# Changing an antibody Fv against a DUF4031 domain-containing protein

The target is a DUF4031 domain-containing protein from Actinomycetes: MTVYVDNARIPARVGRHATTWSHLFADTQDELHAFAARLGLRRSWFQDPVKIGKPFKARPGSRAAENWHYDVTESKRAQAVRLGAVEVSWRDAVAIINARYQAGQGAESEMEKQA

The starting Fv, numbered sequentially along its heavy (H:) and light (L:) chains, is: VH: EVQLVESGGGLIQPGGSLRLSCVVSGFTFRLSHMSWIRQAPGKGLEWVSVIRLLDITSYADSVKGRFTISRDSSQNTLYLQMNSLRAEDTAVYYCARERRGLNAWGQGTLVTVSS VL: DIQMTQSPSPLSASVGDRVTITCQASQDVSHFLNWYQQKPGKAPKLLIHDASRLQAGVPSRFSGSGSGTDFTFTISSLQPEDIATYYCQQSFITPLTFGGGTKVEIK

A model of the two together, with the target as the first chain:
């Protein structure tokens, strides 16, 4: 079970301080929430694409619905890495989420048994 | 039926190299997290390494730079390349599938590092 | 790294006894704590995952509880086939770490 943090570093402002946003995600939401709590992130900061539309809510069960995460400042990102989060590129983050989505669909297992 | 079978253990002198193999069946190998765990004679269990989705790896500090975990999904085989072996690497090495704990284990293969 | 401390080690008990093994993590691991059984000459076997979730096929006399840093593994009525070494393991943060083990013996 693994928690990941990407390298997006999208420019942001937190209070009076300039910083960046990167994405904290995991293999399961359960472990993401536990890890986020350890970082002092509030549960209300969770970005759930099914519940929060910008511009549109994702459909339950869609690939877009798998983009759940927390946004982290550079300071929280560094803390996450010290705590054991695995650093990934934003491209690898997309690929991890794609693979997780495929595993949930079940179709790959049937093809692999036949190969 | 999930099966894991390790091989490649043996007697080696310090500074030598060995490659361990673990042939698996009964589950979707390429979408699975796989670990190596070792146990020195008469001692406890020690995690060695994990390979995750996208072949993202992590290592115990005691083996970083000397051991490399890898896999060939087309052959359903997990590998552990062990270089610069030391006496303290003497152990039974297990491969295991990580899915809510290490829920499937091979029988182990013995590596003995001795002058 | 998160150190895992098990106690007692070793443990002697009679058939039918309630056996309790504790595991303490040096840092909060939430509920990501697993328990394994290892019989001599065999690979470990996962009994309990996520602190309290019993693996399929594991007898109901085995149970686990706890969260955070303090965890308990219980055998409600020790059977002869339960003679083994038991390990806790945190699965929250790499490196994954095991307790030192508790060898359970019959008096």
């Amino acid at each position: 079970m693994t928690v990941y943090v990407d390298n997006a570093r999208i420019p942001a402002r937190v209070g009076r301080h300039a910083t960046t946003w990167s994405h904290l995600f995991a293999d399961t939401q359960d472990e993401l929430h536990a890890f986020a709590a350890r970082l002092g992130l509030r549960r209300s900061w969770f970005q759930d694409p099914v519940k929060i539309g910008k511009p549109f809510k994702a459909r339950p069960g869609s690939r877009a619905a798998e983009n759940w995460h927390y946004d982290v400042t550079e300071s929280k990102r560094a803390q996450a890495v010290r705590l054991g989060a695995v650093e990934v590129s934003w491209r690898d983050a997309v690929a991890i989420i794609n693979a997780r989505y495929q595993a949930g669909q079940g179709a790959e297992s049937e093809m692999e048994k036949q190969a | 039926e999930v099966q894991l079978v390790e091989s490649g253990g043996g007697l080696i002198q310090p500074g030598g190299s060995l490659r361990l193999s673990c042939v698996v069946s009964g589950f979707t190998f390429r979408l699975s997290h796989m670990s190596w765990i070792r146990q020195a004679p008469g001692k406890g269990l020690e995690w060695v390494s994990v390979i995750r989705l996208l072949d993202i790896t992590s290592y115990a500090d005691s083996v970083k730079g000397r051991f490399t975990i890898s896999r060939d999904s087309s052959q359903n085989t997990l590998y552990l390349q062990m270089n610069s072996l030391r006496a303290e690497d003497t152990a039974v090495y297990y491969c295991a599938r990580e899915r809510r704990g290490l829920n499937a284990w091979g029988q182990g293969t013995l590596v003995t590092v001795s002058s | 790294d998160i150190q895992m401390t098990q106690s007692p080690s070793p443990l002697s008990a009679s058939v039918g006894d309630r056996v309790t093994i504790t595991c303490q993590a040096s840092q909060d691991v939430s509920h990501f704590l697993n328990w394994y059984q290892q019989k001599p000459g065999k690979a470990p076997k996962l009994l309990i995952h996520d602190a309290s979730r019993l693996q399929a096929g594991v007898p109901s006399r085995f149970s686990g509880s706890g969260s955070g840093t303090d965890f308990t593994f219980t055998i409600s009525s020790l059977q002869p086939e339960d003679i083994a070494t038991y390990y806790c393991q945190q699965s929250f943060i790499t490196p994954l770490t095991f307790g030192g083990g508790t060898k359970v013996e019959i008096k």

All structures and binding outcomes here are computed predictions, and none has been measured.

## H:His33Lys, L:Phe32Arg and L:Ile93Ala

H:His33 grazes the target's Met1, Thr2, Tyr4 and Asp27 (target residues take no prefix). L:Phe32 rests against Met1, Asp30, Glu31 and Ala34, and L:Ile93 against Leu83. Are lysine, arginine and alanine an upgrade over the starting baseline?

No, they are a large predicted downgrade, with no reliable binding position. Losing two hydrophobic side chains may be responsible.

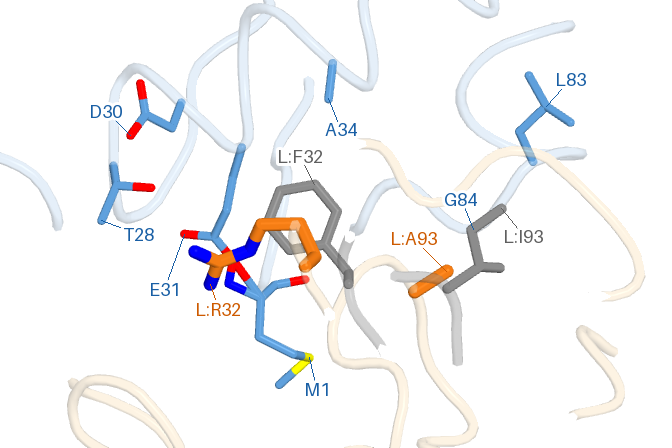
L:Phe32Arg and L:Ile93Ala near Asp30, Glu31 and Leu83, with old side chains gray, new ones orange and target residues blue. Dashes in these pictures mark polar contacts in a single prediction; the text goes by what most predictions agree on, which may be fewer bonds.

## L:Phe92Tyr

L:Phe92 lies against the helical residues Ala34 and Phe35. Does tyrosine sacrifice binding strength?

Yes, predicted strength falls sharply, and the complex becomes uncertain. Tyrosine adds only a hydroxyl, suggesting that this nonpolar patch tolerates the polar tip poorly.

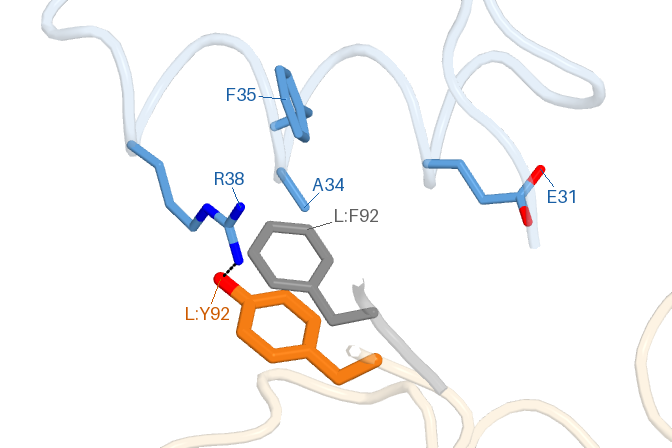
L:Phe92Tyr beside Ala34 and Phe35.

## H:Glu98Asp and L:Phe92Met

H:Glu98 just reaches Met1, while L:Phe92 covers Ala34 and Phe35. How would aspartate and methionine change the interaction?

They are predicted to weaken it. L:Met92 keeps both contacts and adds Arg38, and H:Asp98 and L:Leu96 meet Met1, but L:Asp28 loses its backbone hydrogen bond to Arg38. Flexible methionine may brace this region less well than a ring.

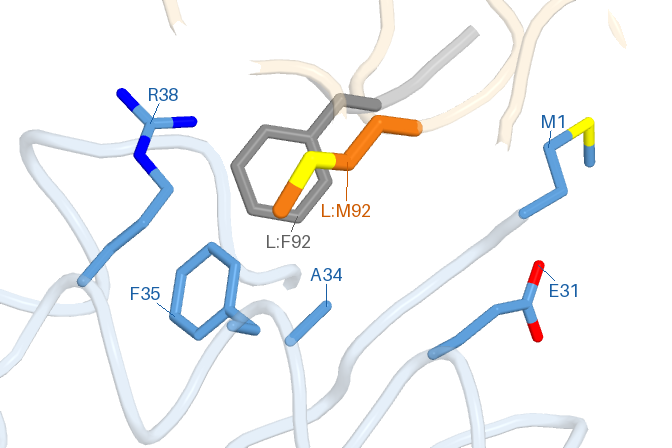
L:Phe92Met beside Ala34, Phe35 and Arg38.

## H:His33Gln, H:Gly101Ser and L:His31Lys

H:His33 skims Met1, Thr2, Tyr4 and Asp27, H:Gly101 has no lasting contact, and L:His31 hydrogen-bonds to Asp30. With glutamine, serine and lysine swapped in, does the binder hold on differently?

Yes, it is predicted to hold better, and this mutant becomes the baseline. H:Gln33 only brushes Thr2 and Asp27, and the other two lack steady partners. L:Phe92 gains Met1, while L:Asp50 approaches the like-charged Asp30. These contacts do not readily explain the gain.

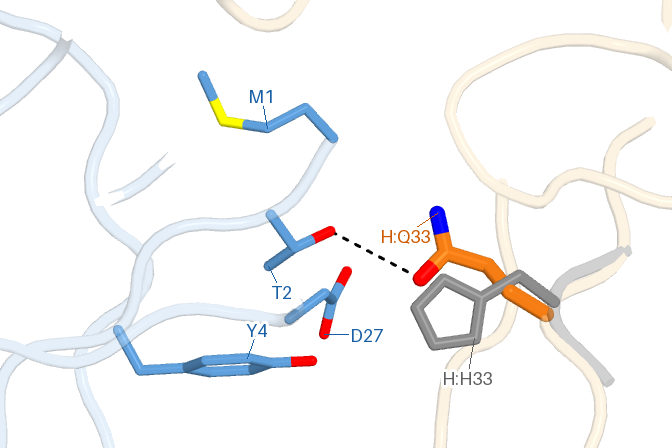
H:His33Gln near Met1, Thr2, Tyr4 and Asp27.

## L:Ser30Met, L:Phe92Val and L:Ile93Phe

L:Ser30 grazes Ala34, L:Phe92 contacts Met1, Ala34, Phe35 and Arg38, and L:Ile93 meets Leu83. Do methionine, valine and phenylalanine raise, lower or preserve binding?

They greatly lower predicted binding, leaving no dependable arrangement. Valine may be too short to replace the ring, though either companion change could contribute.

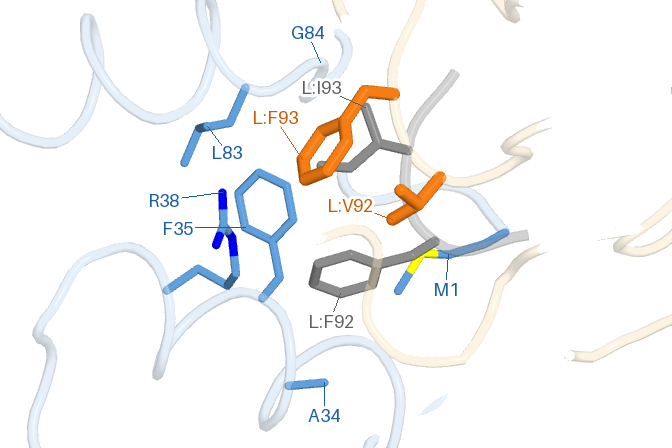
L:Phe92Val and L:Ile93Phe near Phe35, Arg38 and Leu83.

## H:Leu53Asp, L:Ser30Phe and L:Ile93Lys

H:Leu53 sits on Ala99, L:Ser30 skims Ala34, and L:Ile93 leans on Leu83. Should you prioritize a mutant with aspartate, phenylalanine and lysine here?

No, expected binding drops steeply, and no convincing complex emerges. Putting charges against two nonpolar residues is a plausible cause.

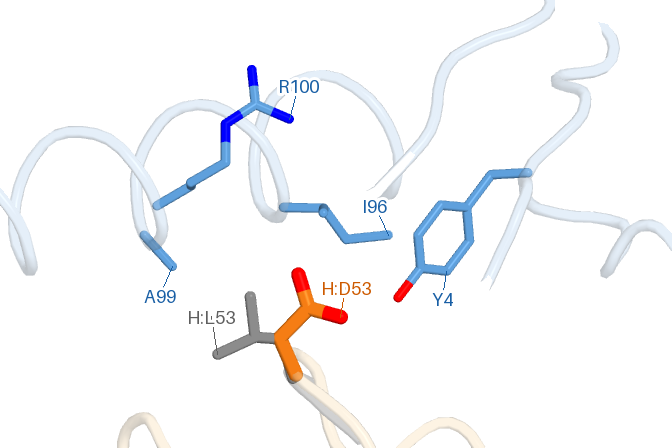
H:Leu53Asp, laid onto the baseline's pose, near Ile96, Ala99 and Arg100.

## H:Leu54Val

In the second heavy-chain binding loop, H:Leu54 contacts a helix at Asp92, Ala95 and Ile96. Is valine an upgrade?

Yes, it is a predicted upgrade and joins the baseline. Valine keeps Ala95 and Ile96, and H:Leu31 gains Ala99 and Gln102. L:Phe32 loses Ala34, but L:Asp50 no longer crowds Asp30. The shorter side chain may let the heavy chain settle along the helix.

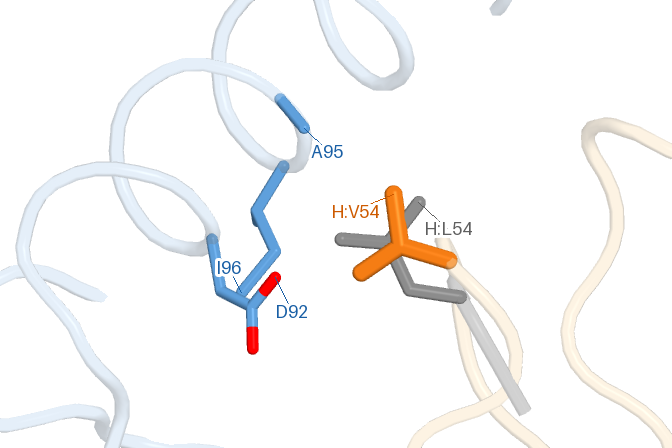
H:Leu54Val beside Asp92, Ala95 and Ile96.

## H:Leu31Phe and L:Phe32Arg

H:Leu31 touches Ala99, Gln102 and Ala103, while L:Phe32 lies across Asp30 and Glu31. Do phenylalanine and arginine sacrifice strength?

Yes, modelled strength falls. L:Arg32 forms a salt bridge with Glu31, H:Ile56 gains Asp92 and L:Ile93 gains Phe35. However, H:Phe31 misses Ala99, and the baseline's salt bridge between L:Lys31 and Asp30 disappears. The new charge pair apparently cannot repay these losses.

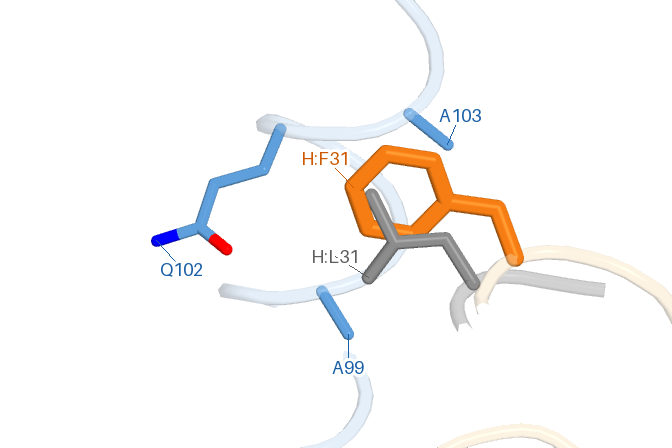
H:Leu31Phe beside Ala99, Gln102 and Ala103.

## H:Arg99Gln and L:Phe92Lys

H:Arg99 brushes Ala107, and L:Phe92 nestles among Glu31, Ala34, Phe35 and Arg38. How would glutamine and lysine change the interaction?

They are predicted to weaken it greatly, leaving the binder's position unresolved. Lysine probably suits a nonpolar patch beside positive Arg38 poorly, though its effect is not isolated.

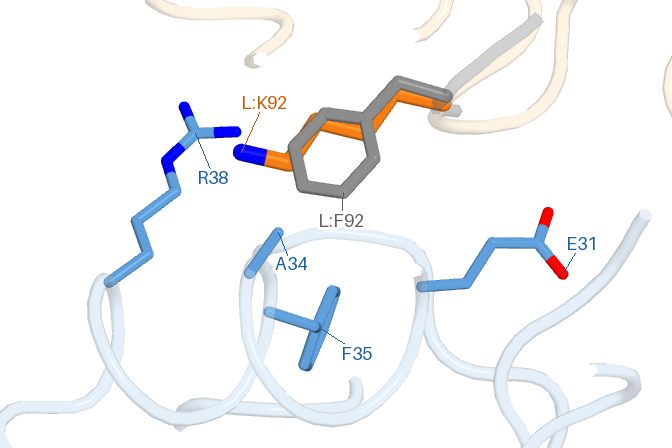
L:Phe92Lys among Glu31, Ala34, Phe35 and Arg38.

## H:Leu31Phe, H:Arg52Leu and H:Arg100Ile

H:Leu31 contacts Ala99, Gln102 and Ala103. H:Arg52 hydrogen-bonds to Thr2 and rests on Tyr4. H:Arg100 touches Met1, hydrogen-bonds to Thr28 and pairs with Asp30. With phenylalanine, leucine and isoleucine, does the binder hold on differently?

Yes, it loses much of its predicted hold and cannot be placed reliably. Neither arginine's replacement can make those polar bonds, which likely matters.

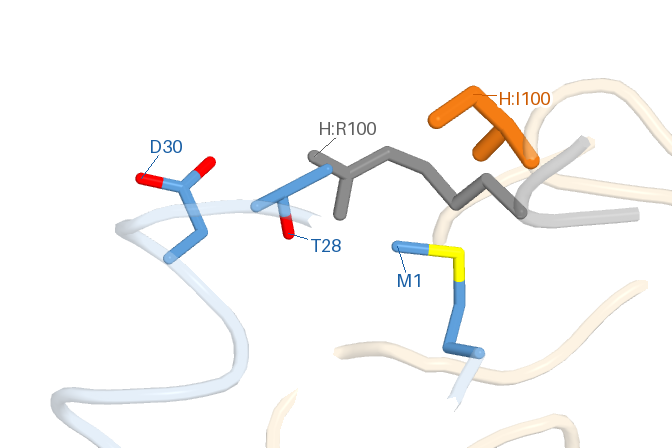
H:Arg100Ile, laid onto the baseline's pose, near Met1, Thr28 and Asp30.

## L:Ala56Thr, L:Phe92Glu and L:Ile93Trp

L:Ala56 has no steady partner, L:Phe92 contacts Glu31, Ala34, Phe35 and Arg38, and L:Ile93 now only grazes Arg38 and Leu83. Do threonine, glutamate and tryptophan raise, lower or preserve binding?

They lower computed binding severely, with no trustworthy complex. Glutamate may be costly to bury near Glu31, and tryptophan may be too bulky.

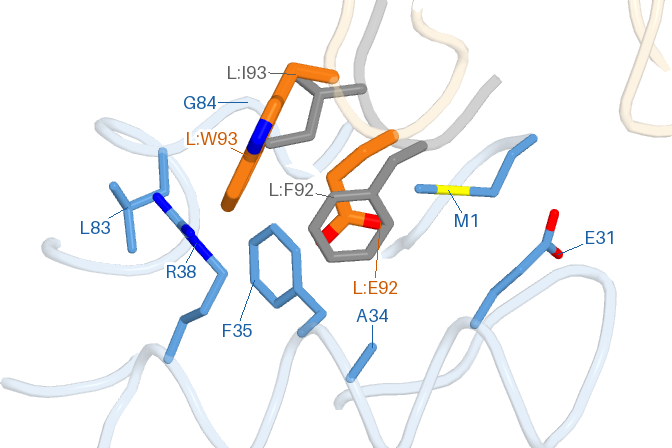
L:Phe92Glu and L:Ile93Trp near Glu31, Phe35 and Leu83.

## H:Thr28Ile, H:Arg52Thr and H:Ser58Asn

H:Thr28 skims Glu110 and H:Ser58 skims Val86, while H:Arg52 bonds to Thr2 and lies against Tyr4. Should you prioritize isoleucine at 28, threonine at 52 and asparagine at 58?

No, predicted binding is far worse. H:Thr52 scarcely reaches Tyr4, and the other two make no stable contact. H:Leu31 loses Ala103 and H:Leu53 loses Arg100, although packing on Asp92 and Ala34 returns. Losing arginine's reach seems the likeliest cause.

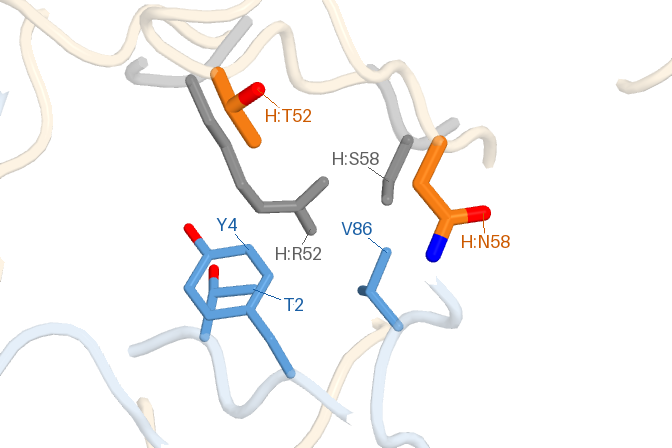
H:Arg52Thr and H:Ser58Asn near Thr2, Tyr4 and Val86.

## H:Arg30Lys, L:Phe32Leu and L:Ala56Ser

H:Arg30 hydrogen-bonds to Gln102, L:Phe32 covers Asp30 and Glu31, and L:Ala56 lacks a regular contact. Are lysine, leucine and serine an upgrade?

No, they are a large predicted downgrade. H:Lys30 and L:Ser56 have no steady partners, L:Leu32 keeps only Glu31, and L:Lys31 loses its bridge to Asp30. The lost polar bonds may outweigh new packing elsewhere on Asp92 and Phe35.

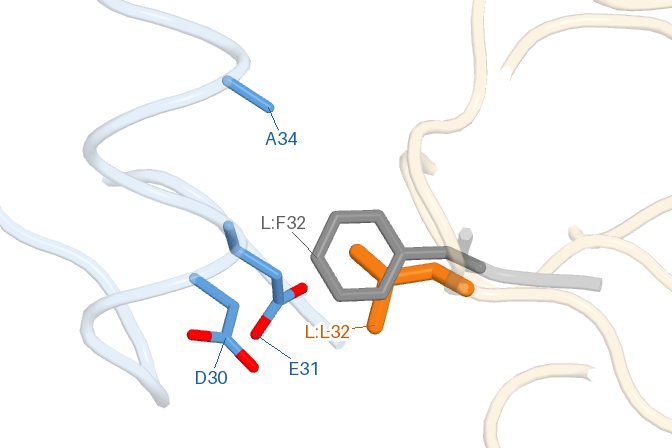
L:Phe32Leu beside Asp30, Glu31 and Ala34.

## H:Gly26Asp

H:Gly26, in the first heavy-chain binding loop, makes no lasting target contact. Does aspartate sacrifice strength?

No, predicted strength is about the same, and the baseline stays. Aspartate also finds no partner, which probably explains the tolerance. Elsewhere, H:Ile56 gains Asp92 and L:Asp50 nears Asp30.

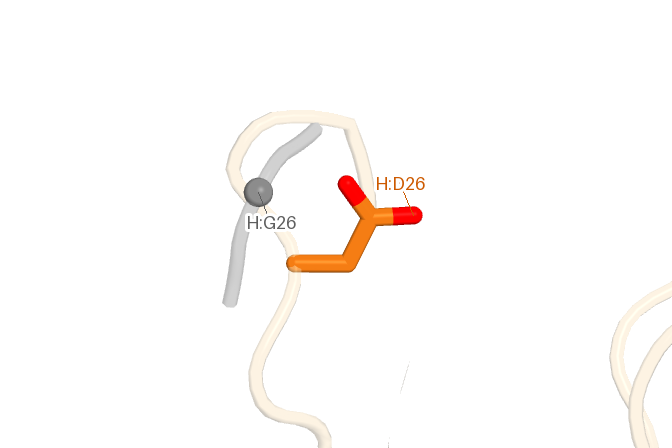
H:Gly26Asp, with no target residue close enough to draw.

## L:Phe32Thr

L:Phe32, in the first light-chain binding loop, lies over Asp30 and Glu31. How would threonine change the interaction?

It is predicted to weaken it greatly. Threonine makes no stable contact, and both H:Arg100 and L:Lys31 lose their salt bridges to Asp30. The ring may therefore support the neighboring charge pairs as well as fill space.

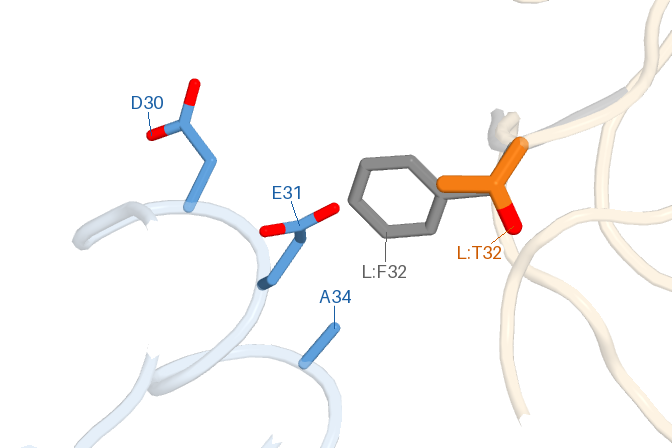
L:Phe32Thr beside Asp30, Glu31 and Ala34.

## H:Glu98Val and L:Gln55Arg

H:Glu98 now hydrogen-bonds to the backbone of Met1, and L:Gln55 has no steady partner. With valine and arginine swapped in, does the binder hold on differently?

Yes, it is predicted to hold better, and both changes are kept. H:Val98 packs against Met1, and L:Arg55 forms a salt bridge with Glu112. H:Arg97 gains bridges to Glu108 and Glu112, and H:Gln33 hydrogen-bonds to Asp27. Removing an acid and adding a base plausibly suits these acidic partners, though neither change is tested alone.

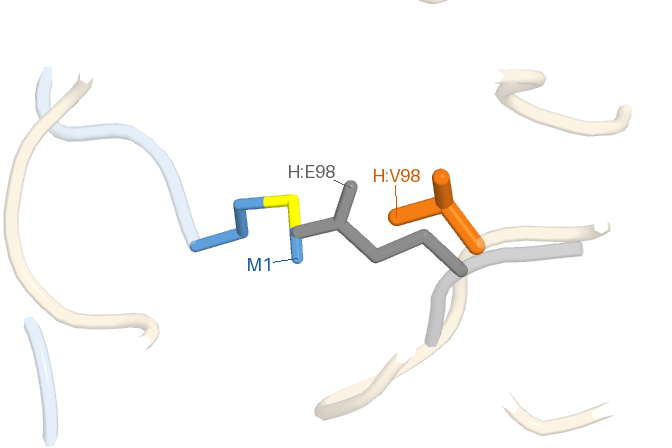
H:Glu98Val beside Met1.

## The resulting design

The best design overall carries H:His33Gln, H:Leu54Val, H:Glu98Val, H:Gly101Ser, L:His31Lys and L:Gln55Arg. Its interface is modelled with confidence, and it is predicted to bind far better than the start: VH: EVQLVESGGGLIQPGGSLRLSCVVSGFTFRLSQMSWIRQAPGKGLEWVSVIRLVDITSYADSVKGRFTISRDSSQNTLYLQMNSLRAEDTAVYYCARVRRSLNAWGQGTLVTVSS VL: DIQMTQSPSPLSASVGDRVTITCQASQDVSKFLNWYQQKPGKAPKLLIHDASRLRAGVPSRFSGSGSGTDFTFTISSLQPEDIATYYCQQSFITPLTFGGGTKVEIK

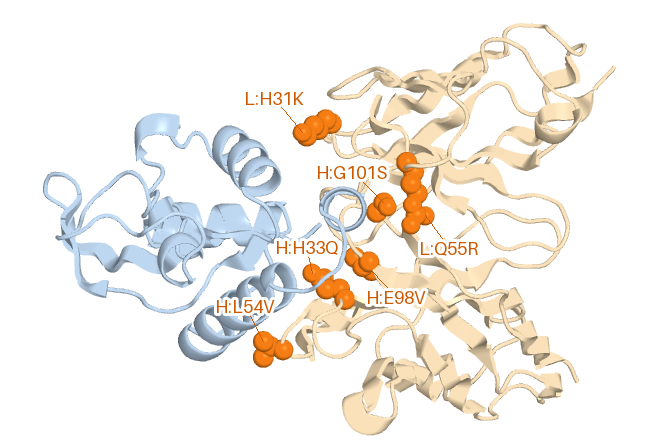
The final complex, with the target pale blue, the binder pale orange and changed side chains as orange spheres.

## What this target wants

The predictions favor phenylalanine at L:92, against Ala34 and Phe35, and at L:32, over Asp30 and Glu31. Every mutant altering either fares worse, including one single change at each. Along the helix from Ala95 to Ala103, they favor aliphatic side chains at H:31, H:53 and H:54, with valine preferred to leucine at H:54.

Around this packing, they favor long, positive side chains: H:Arg52 at Thr2 and Tyr4, H:Arg100 and L:Lys31 at Asp30, and H:Arg97, H:Arg99 and L:Arg55 toward Glu108 and Glu112. That advice is less certain, since it rests on modelled contacts and combined changes. The predictions argue against replacing the arginines at H:52 and H:100, shrinking either phenylalanine, or putting polar or charged groups on the nonpolar patches.